# Fitting a nanobody to phloem sap 13 kDa protein 1

The site on phloem sap 13 kDa protein 1, from flowering plants (Mesangiospermae), poses a problem of mixed chemistry. Nonpolar side chains lie among exposed backbone groups and polar helix residues, so a binder has to cover the greasy surface while compensating for the water it strips from the polar atoms. Every structure and binding effect described here is a computational prediction, with no experimental measurement behind it.

Target sequence: MGQLFSSPAADEGNSPVVAIHSENAWNDHWKSHKDSSKLMVIDFSASWCGPCRFIEPAFKAMAAKYTDVVFVKIDVDELSEVAQQWQVQAMPTFVLVKGGSEVGRVVGAKKDELEKKIEQLRA

Starting nanobody (VHH) sequence: QVQLQESGGGLVQPGGSLRLSCAASGFTFSKSQMYWVRQAPEKGLEWVSTIFPEPDDKYYADSVKGRFTVSRDNAKNTLYLQMNSLKPEDAAQYYCAKTIWDPGKGFRLYRGQGTQVTVSS

Numbering runs sequentially along each chain and follows no antibody scheme. The target contributes a stretch from Trp48 to Phe54, a region from Val76 through a short helix to the Met91 loop, and a loop around Gly108 and Ala109. Each variant is built on and compared with the baseline, the best design up to that point, which is initially the starting nanobody.

## 1. F52M

F52M, in CDR2, is predicted to destabilize the complex. In the baseline, the binder's Phe52 lies against target Pro51 and Gly108. The variant cannot be placed reliably, so the contacts of the methionine are unknown. A flat ring may suit a proline and glycine surface better than a flexible chain does, and Phe52 stays.

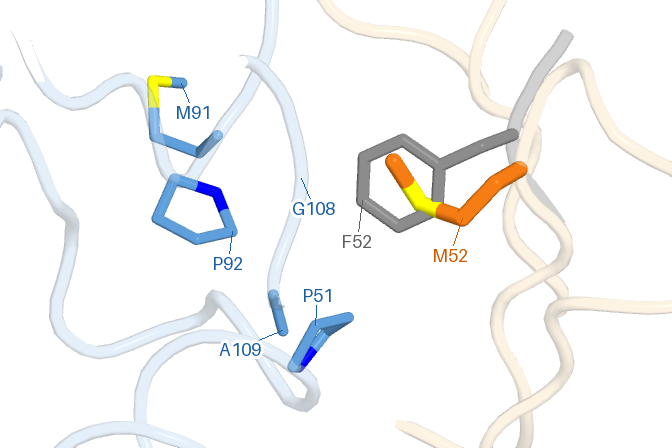
F52M near target Pro51, Met91 and Gly108, with the old side chain in gray, the new one in orange and target residues in blue. Throughout, dashed lines are the polar contacts of just the one model drawn; the description keeps to bonds found in a majority of the models.

## 2. T50A/F107L

Combining T50A in CDR2 with F107L in CDR3 leaves predicted binding about the same. The binder's Ala50 meets target Pro51 just as threonine does. Its Leu107 keeps target Val76, Val88 and Met91 but gives up Ala83. Meanwhile binder Trp101 picks up Ala83, and binder Tyr35 gains a hydrogen bond to the target's Met91 backbone. These adjustments may offset the smaller side chains, but neither substitution is adopted.

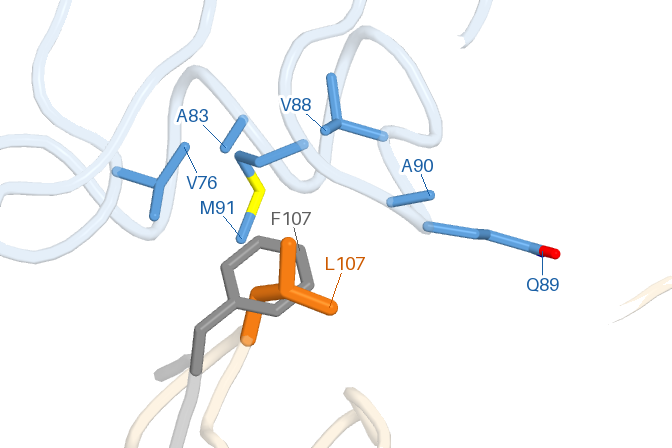
F107L among target Val76, Ala83, Val88 and Met91.

## 3. Q33Y

With Q33Y in CDR1, the nanobody is expected to be a much weaker binder. Its Gln33 rests against target Ala90 and Met91 and hydrogen-bonds to the Met91 backbone. No dependable complex emerges with tyrosine, whose rigid ring is plausibly too bulky to reproduce the geometry of the amide. The baseline keeps Gln33.

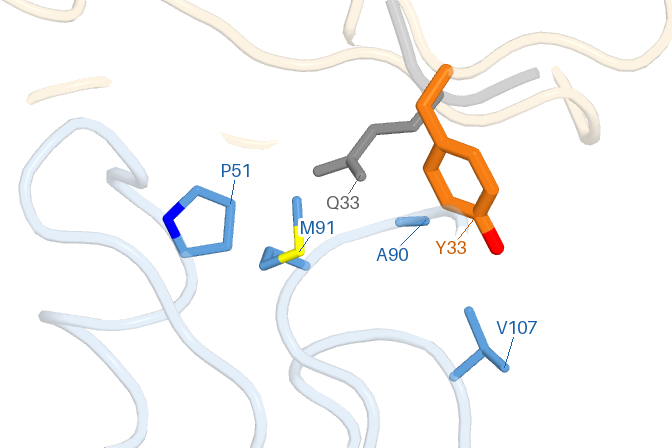
Q33Y beside target Pro51, Ala90, Met91 and Val107.

## 4. G106L

The CDR3 substitution G106L is predicted to be essentially neutral. Glycine only grazes target Ser80, and leucine does no more, which suggests that the added hydrocarbon finds little to cover. Nearby, contact with target Ala83 passes from binder Phe107 to binder Trp101. The baseline is unchanged.

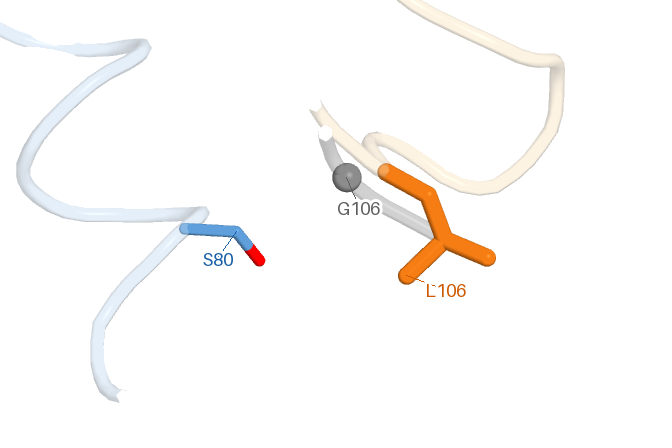
G106L next to target Ser80.

## 5. T50R/F107L

Together, T50R and F107L are predicted to destabilize the complex severely. In the baseline, binder Thr50 touches target Pro51, and binder Phe107 sits among target Val76, Ala83, Val88 and Met91. The variant's own contacts are too uncertain to read. However, it differs from variant 2 only in having arginine instead of alanine at position 50, which points to the arginine. A long, charged side chain probably finds neither room nor a partner against the proline. Both substitutions are dropped.

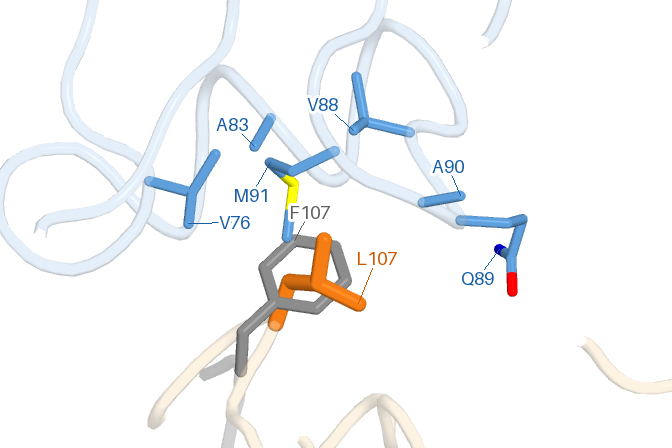
F107L with target Val76, Ala83 and the segment from Val88 to Met91.

## 6. Y59W/G106S

Y59W in CDR2 and G106S in CDR3 make no appreciable difference to predicted stability. The binder's Trp59 covers target Pro51, Phe54 and Ala109 as tyrosine does, but lacks its hydrogen bond to the Ala109 backbone. Binder Ser106 makes fuller contact with target Ser80 than glycine does. The loss and gain may cancel, or both may be small. The baseline stands.

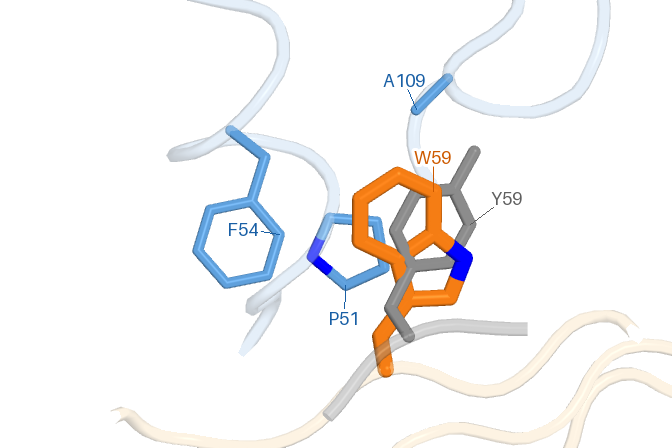
Y59W beside target Pro51, Phe54 and Ala109.

## 7. Y59K/W101R

The Y59K/W101R variant is expected to be a far weaker binder. It removes the binder's Tyr59 from target Pro51, Phe54 and Ala109, and its CDR3 residue Trp101 from target Ser80 and Gln84. No trustworthy binding mode results. Flexible cations are probably poor replacements for broad rings here, though the damage cannot be divided between the positions. Neither is kept.

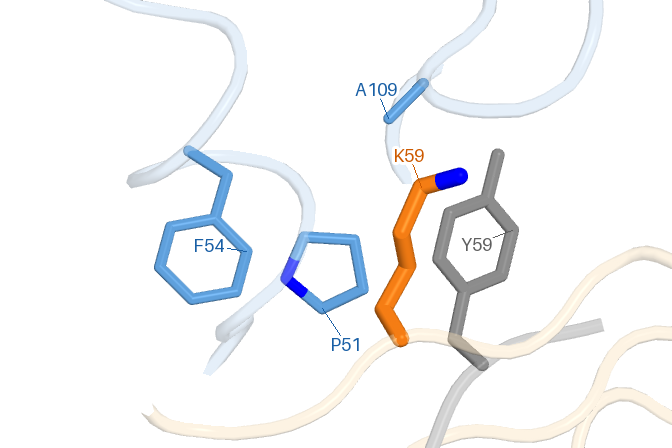
Y59K with target Pro51, Phe54 and Ala109.

## 8. T50F

On its own, T50F is predicted to destabilize the complex greatly. The binder's compact Thr50 fits against target Pro51, whereas the phenylalanine variant has no well-defined position on the target. Since phenylalanine is uncharged, size looks like the liability it shares with arginine, consistent with the tolerance of alanine. Thr50 remains.

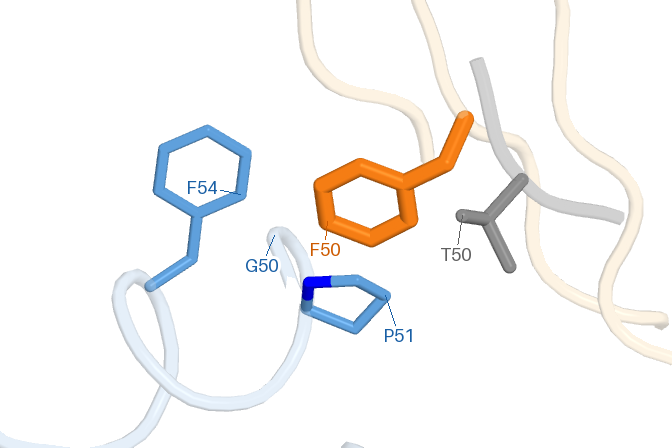
T50F near target Gly50, Pro51 and Phe54.

## 9. T50M/Y59M

Introducing T50M and Y59M into CDR2 is expected to give a much weaker binder. Both original residues touch target Pro51, and the tyrosine also engages target Phe54 and Ala109. The methionines cannot be located with confidence. Crowding at position 50 and loss of the ring at 59 are each plausible causes, and the pair is discarded.

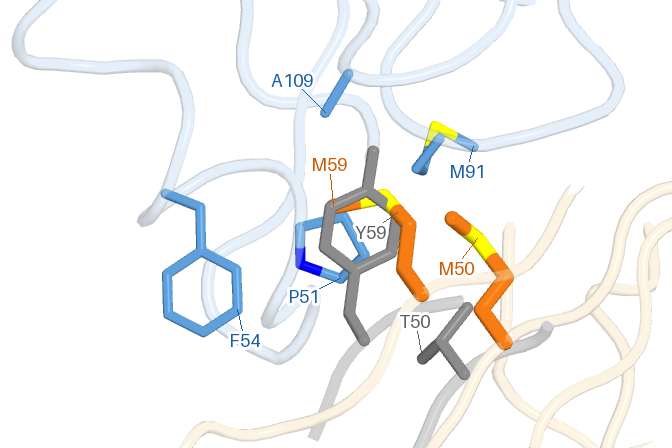
T50M/Y59M with target Pro51, Phe54, Met91 and Ala109.

## 10. W101Y/F107Y

The CDR3 pair W101Y/F107Y is predicted to stabilize the complex greatly. Binder Tyr101 preserves the contacts that tryptophan makes with target Ser80 and Gln84. Binder Tyr107 retains target Val76, Ala83 and Val88, leaves Met91, and adds Ser80 and Gln84. It also hydrogen-bonds to the backbone of Gln84 and Val88 and to the Gln84 side chain.

Tyrosine seems well matched to this pocket, offering a ring for the nonpolar walls and a hydroxyl for the polar groups at the end of the helix. The new contacts center on position 107, although the contribution of each substitution is not isolated. This variant becomes the baseline.

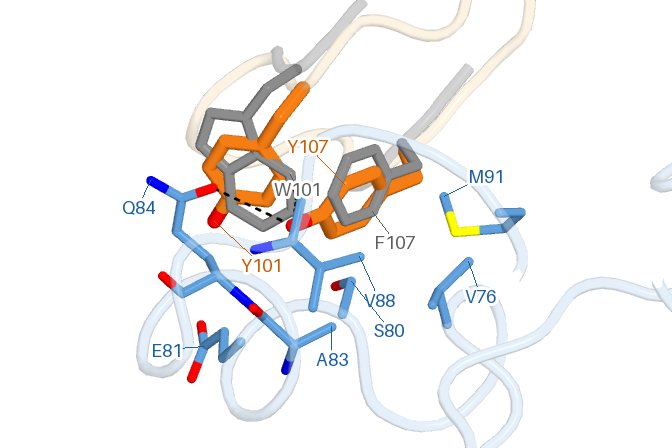
W101Y/F107Y with target Val76, Ser80, Glu81, Ala83, Gln84 and Val88.

## 11. T99H/Y107F

With T99H and Y107F in CDR3, the design is expected to be a weaker binder. Its His99 keeps threonine's contact with target Trp48 and adds Met91. Its Phe107 holds target Val76, Ser80 and Ala83 but loses the packing and hydrogen bonds at Gln84 and Val88. New hydrogen bonds, from the Phe107 backbone to target Ser80 and from binder Tyr101 to target Glu81, apparently do not compensate. This fits a useful role for the Tyr107 hydroxyl, though histidine may carry its own cost. Neither substitution is retained.

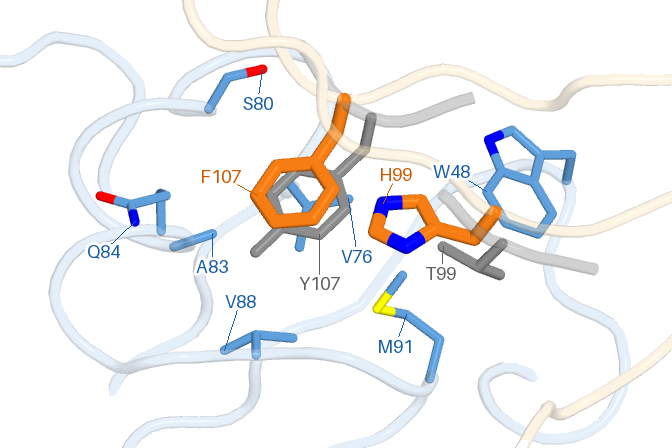
T99H/Y107F with target Trp48, Ser80, Gln84, Val88 and Met91.

## 12. L109I

L109I, also in CDR3, is predicted to destabilize the complex. Leucine and isoleucine both lie against target Trp48, so the contacts do not explain the difference. Branching closer to the backbone might disturb the loop. The binder keeps Leu109.

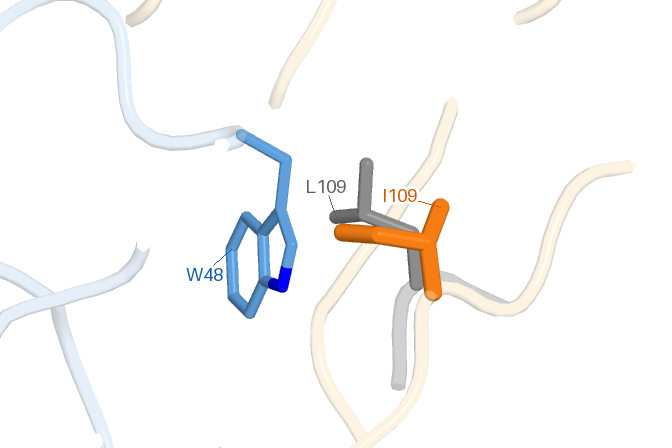
L109I beside target Trp48.

## 13. K31E/F52Y

K31E in CDR1 and F52Y in CDR2 are expected to make a stronger binder. Its Tyr52 preserves the ring contacts with target Pro51 and Gly108 and adds a hydrogen bond to the Met91 backbone. Binder position 31 has no persistent target contact as either lysine or glutamate. The hydroxyl is the more visible explanation, but a longer-range effect of the charge reversal cannot be excluded. Both substitutions enter the baseline.

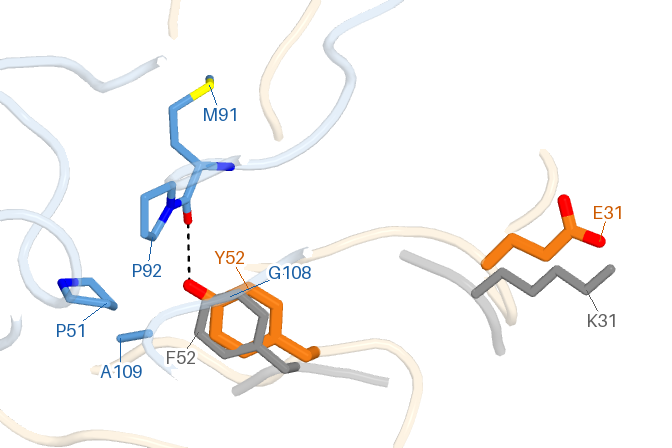
K31E/F52Y, with target Pro51, Met91, Pro92, Gly108 and Ala109.

## 14. Y52S/Y107F

The combination Y52S/Y107F is predicted to destabilize the complex severely. Serine removes the binder ring that covers target Pro51 and Gly108, and is probably too short to reach the Met91 backbone. Phenylalanine lacks the hydroxyl that presumably links binder Tyr107 to the backbone of target Gln84 and Val88. With no reliable model of the new complex, a weakening of both patches is an inference. The tyrosines stay.

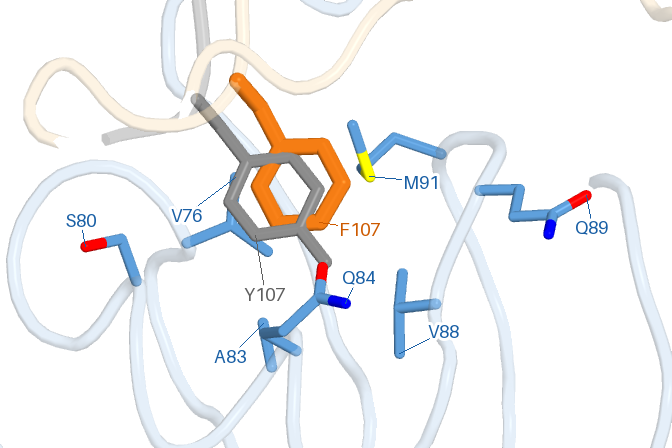
Y107F among target Val76, Ser80, Ala83, Gln84 and Val88.

## 15. T99P

T99P, near the start of CDR3, is predicted to stabilize the complex. Proline touches target Trp48 and Met91, as threonine does in the current baseline, and binder Tyr35 gains contact with target Cys49. Because position 99 keeps the same partners, the benefit may come from proline restricting the loop or seating it a little differently. The substitution is kept.

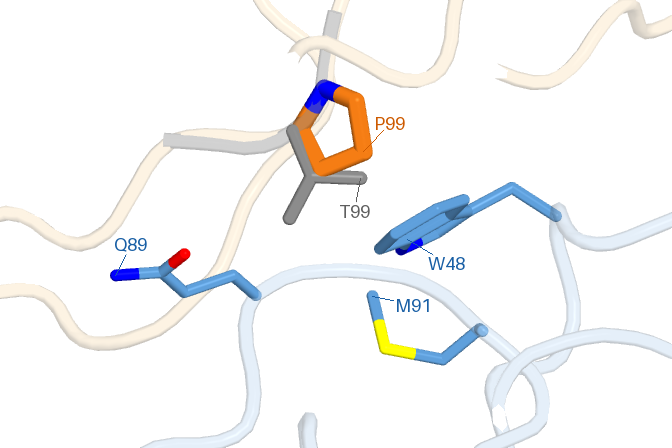
T99P beside target Trp48, Gln89 and Met91.

## The resulting design

The best design is variant 15, which carries K31E/F52Y/T99P/W101Y/F107Y and is expected to be a much stronger binder than the starting nanobody.

Final sequence: QVQLQESGGGLVQPGGSLRLSCAASGFTFSESQMYWVRQAPEKGLEWVSTIYPEPDDKYYADSVKGRFTVSRDNAKNTLYLQMNSLKPEDAAQYYCAKPIYDPGKGYRLYRGQGTQVTVSS

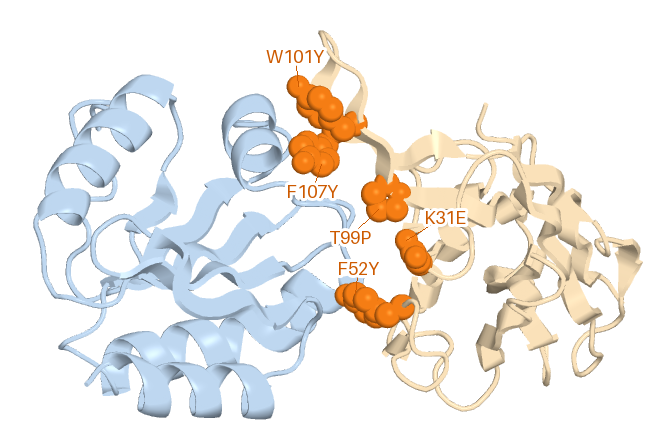
The whole final complex, with the target in pale blue, the binder in pale orange and the side chains that differ from the start as orange spheres.

## What this target wants from a binder

The predictions favor aromatic rings that cover nonpolar surface while offering a hydrogen bond to the target's backbone. In the confidently modelled final interface, binder Tyr107 lies among target Val76, Ser80, Ala83, Gln84 and Val88, with hydrogen bonds that now include the backbone of Ala83 and Val88. Beside it, binder Tyr101 covers the helix and bonds to target Glu81.

Around target Pro51, the favored arrangement is a set of rings with a small residue among them. Binder Tyr52 and Tyr59 reach the backbone of target Met91 and Ala109, respectively, while the binder's framework Trp47 covers target Gly50, Pro51 and Phe54. Tryptophan appears tolerable at binder position 59, and position 50 suits threonine or alanine.

Around target Trp48 and Met91, the models favor the binder's slender, hydrogen-bonding Gln33, together with Pro99 and Leu109. Binder Tyr35 also contacts Trp48, and binder Asp57 forms a salt bridge with target Lys110, although neither is tested by substitution.

The predictions argue against bulky residues at binder position 50, tyrosine at 33, isoleucine at 109 and methionine at 52. They also disfavor combinations that trade the rings at 52, 59 or 101 for small, flexible or charged side chains, or that remove the Tyr107 hydroxyl. Extra bulk at the peripheral position 106 offers no evident benefit.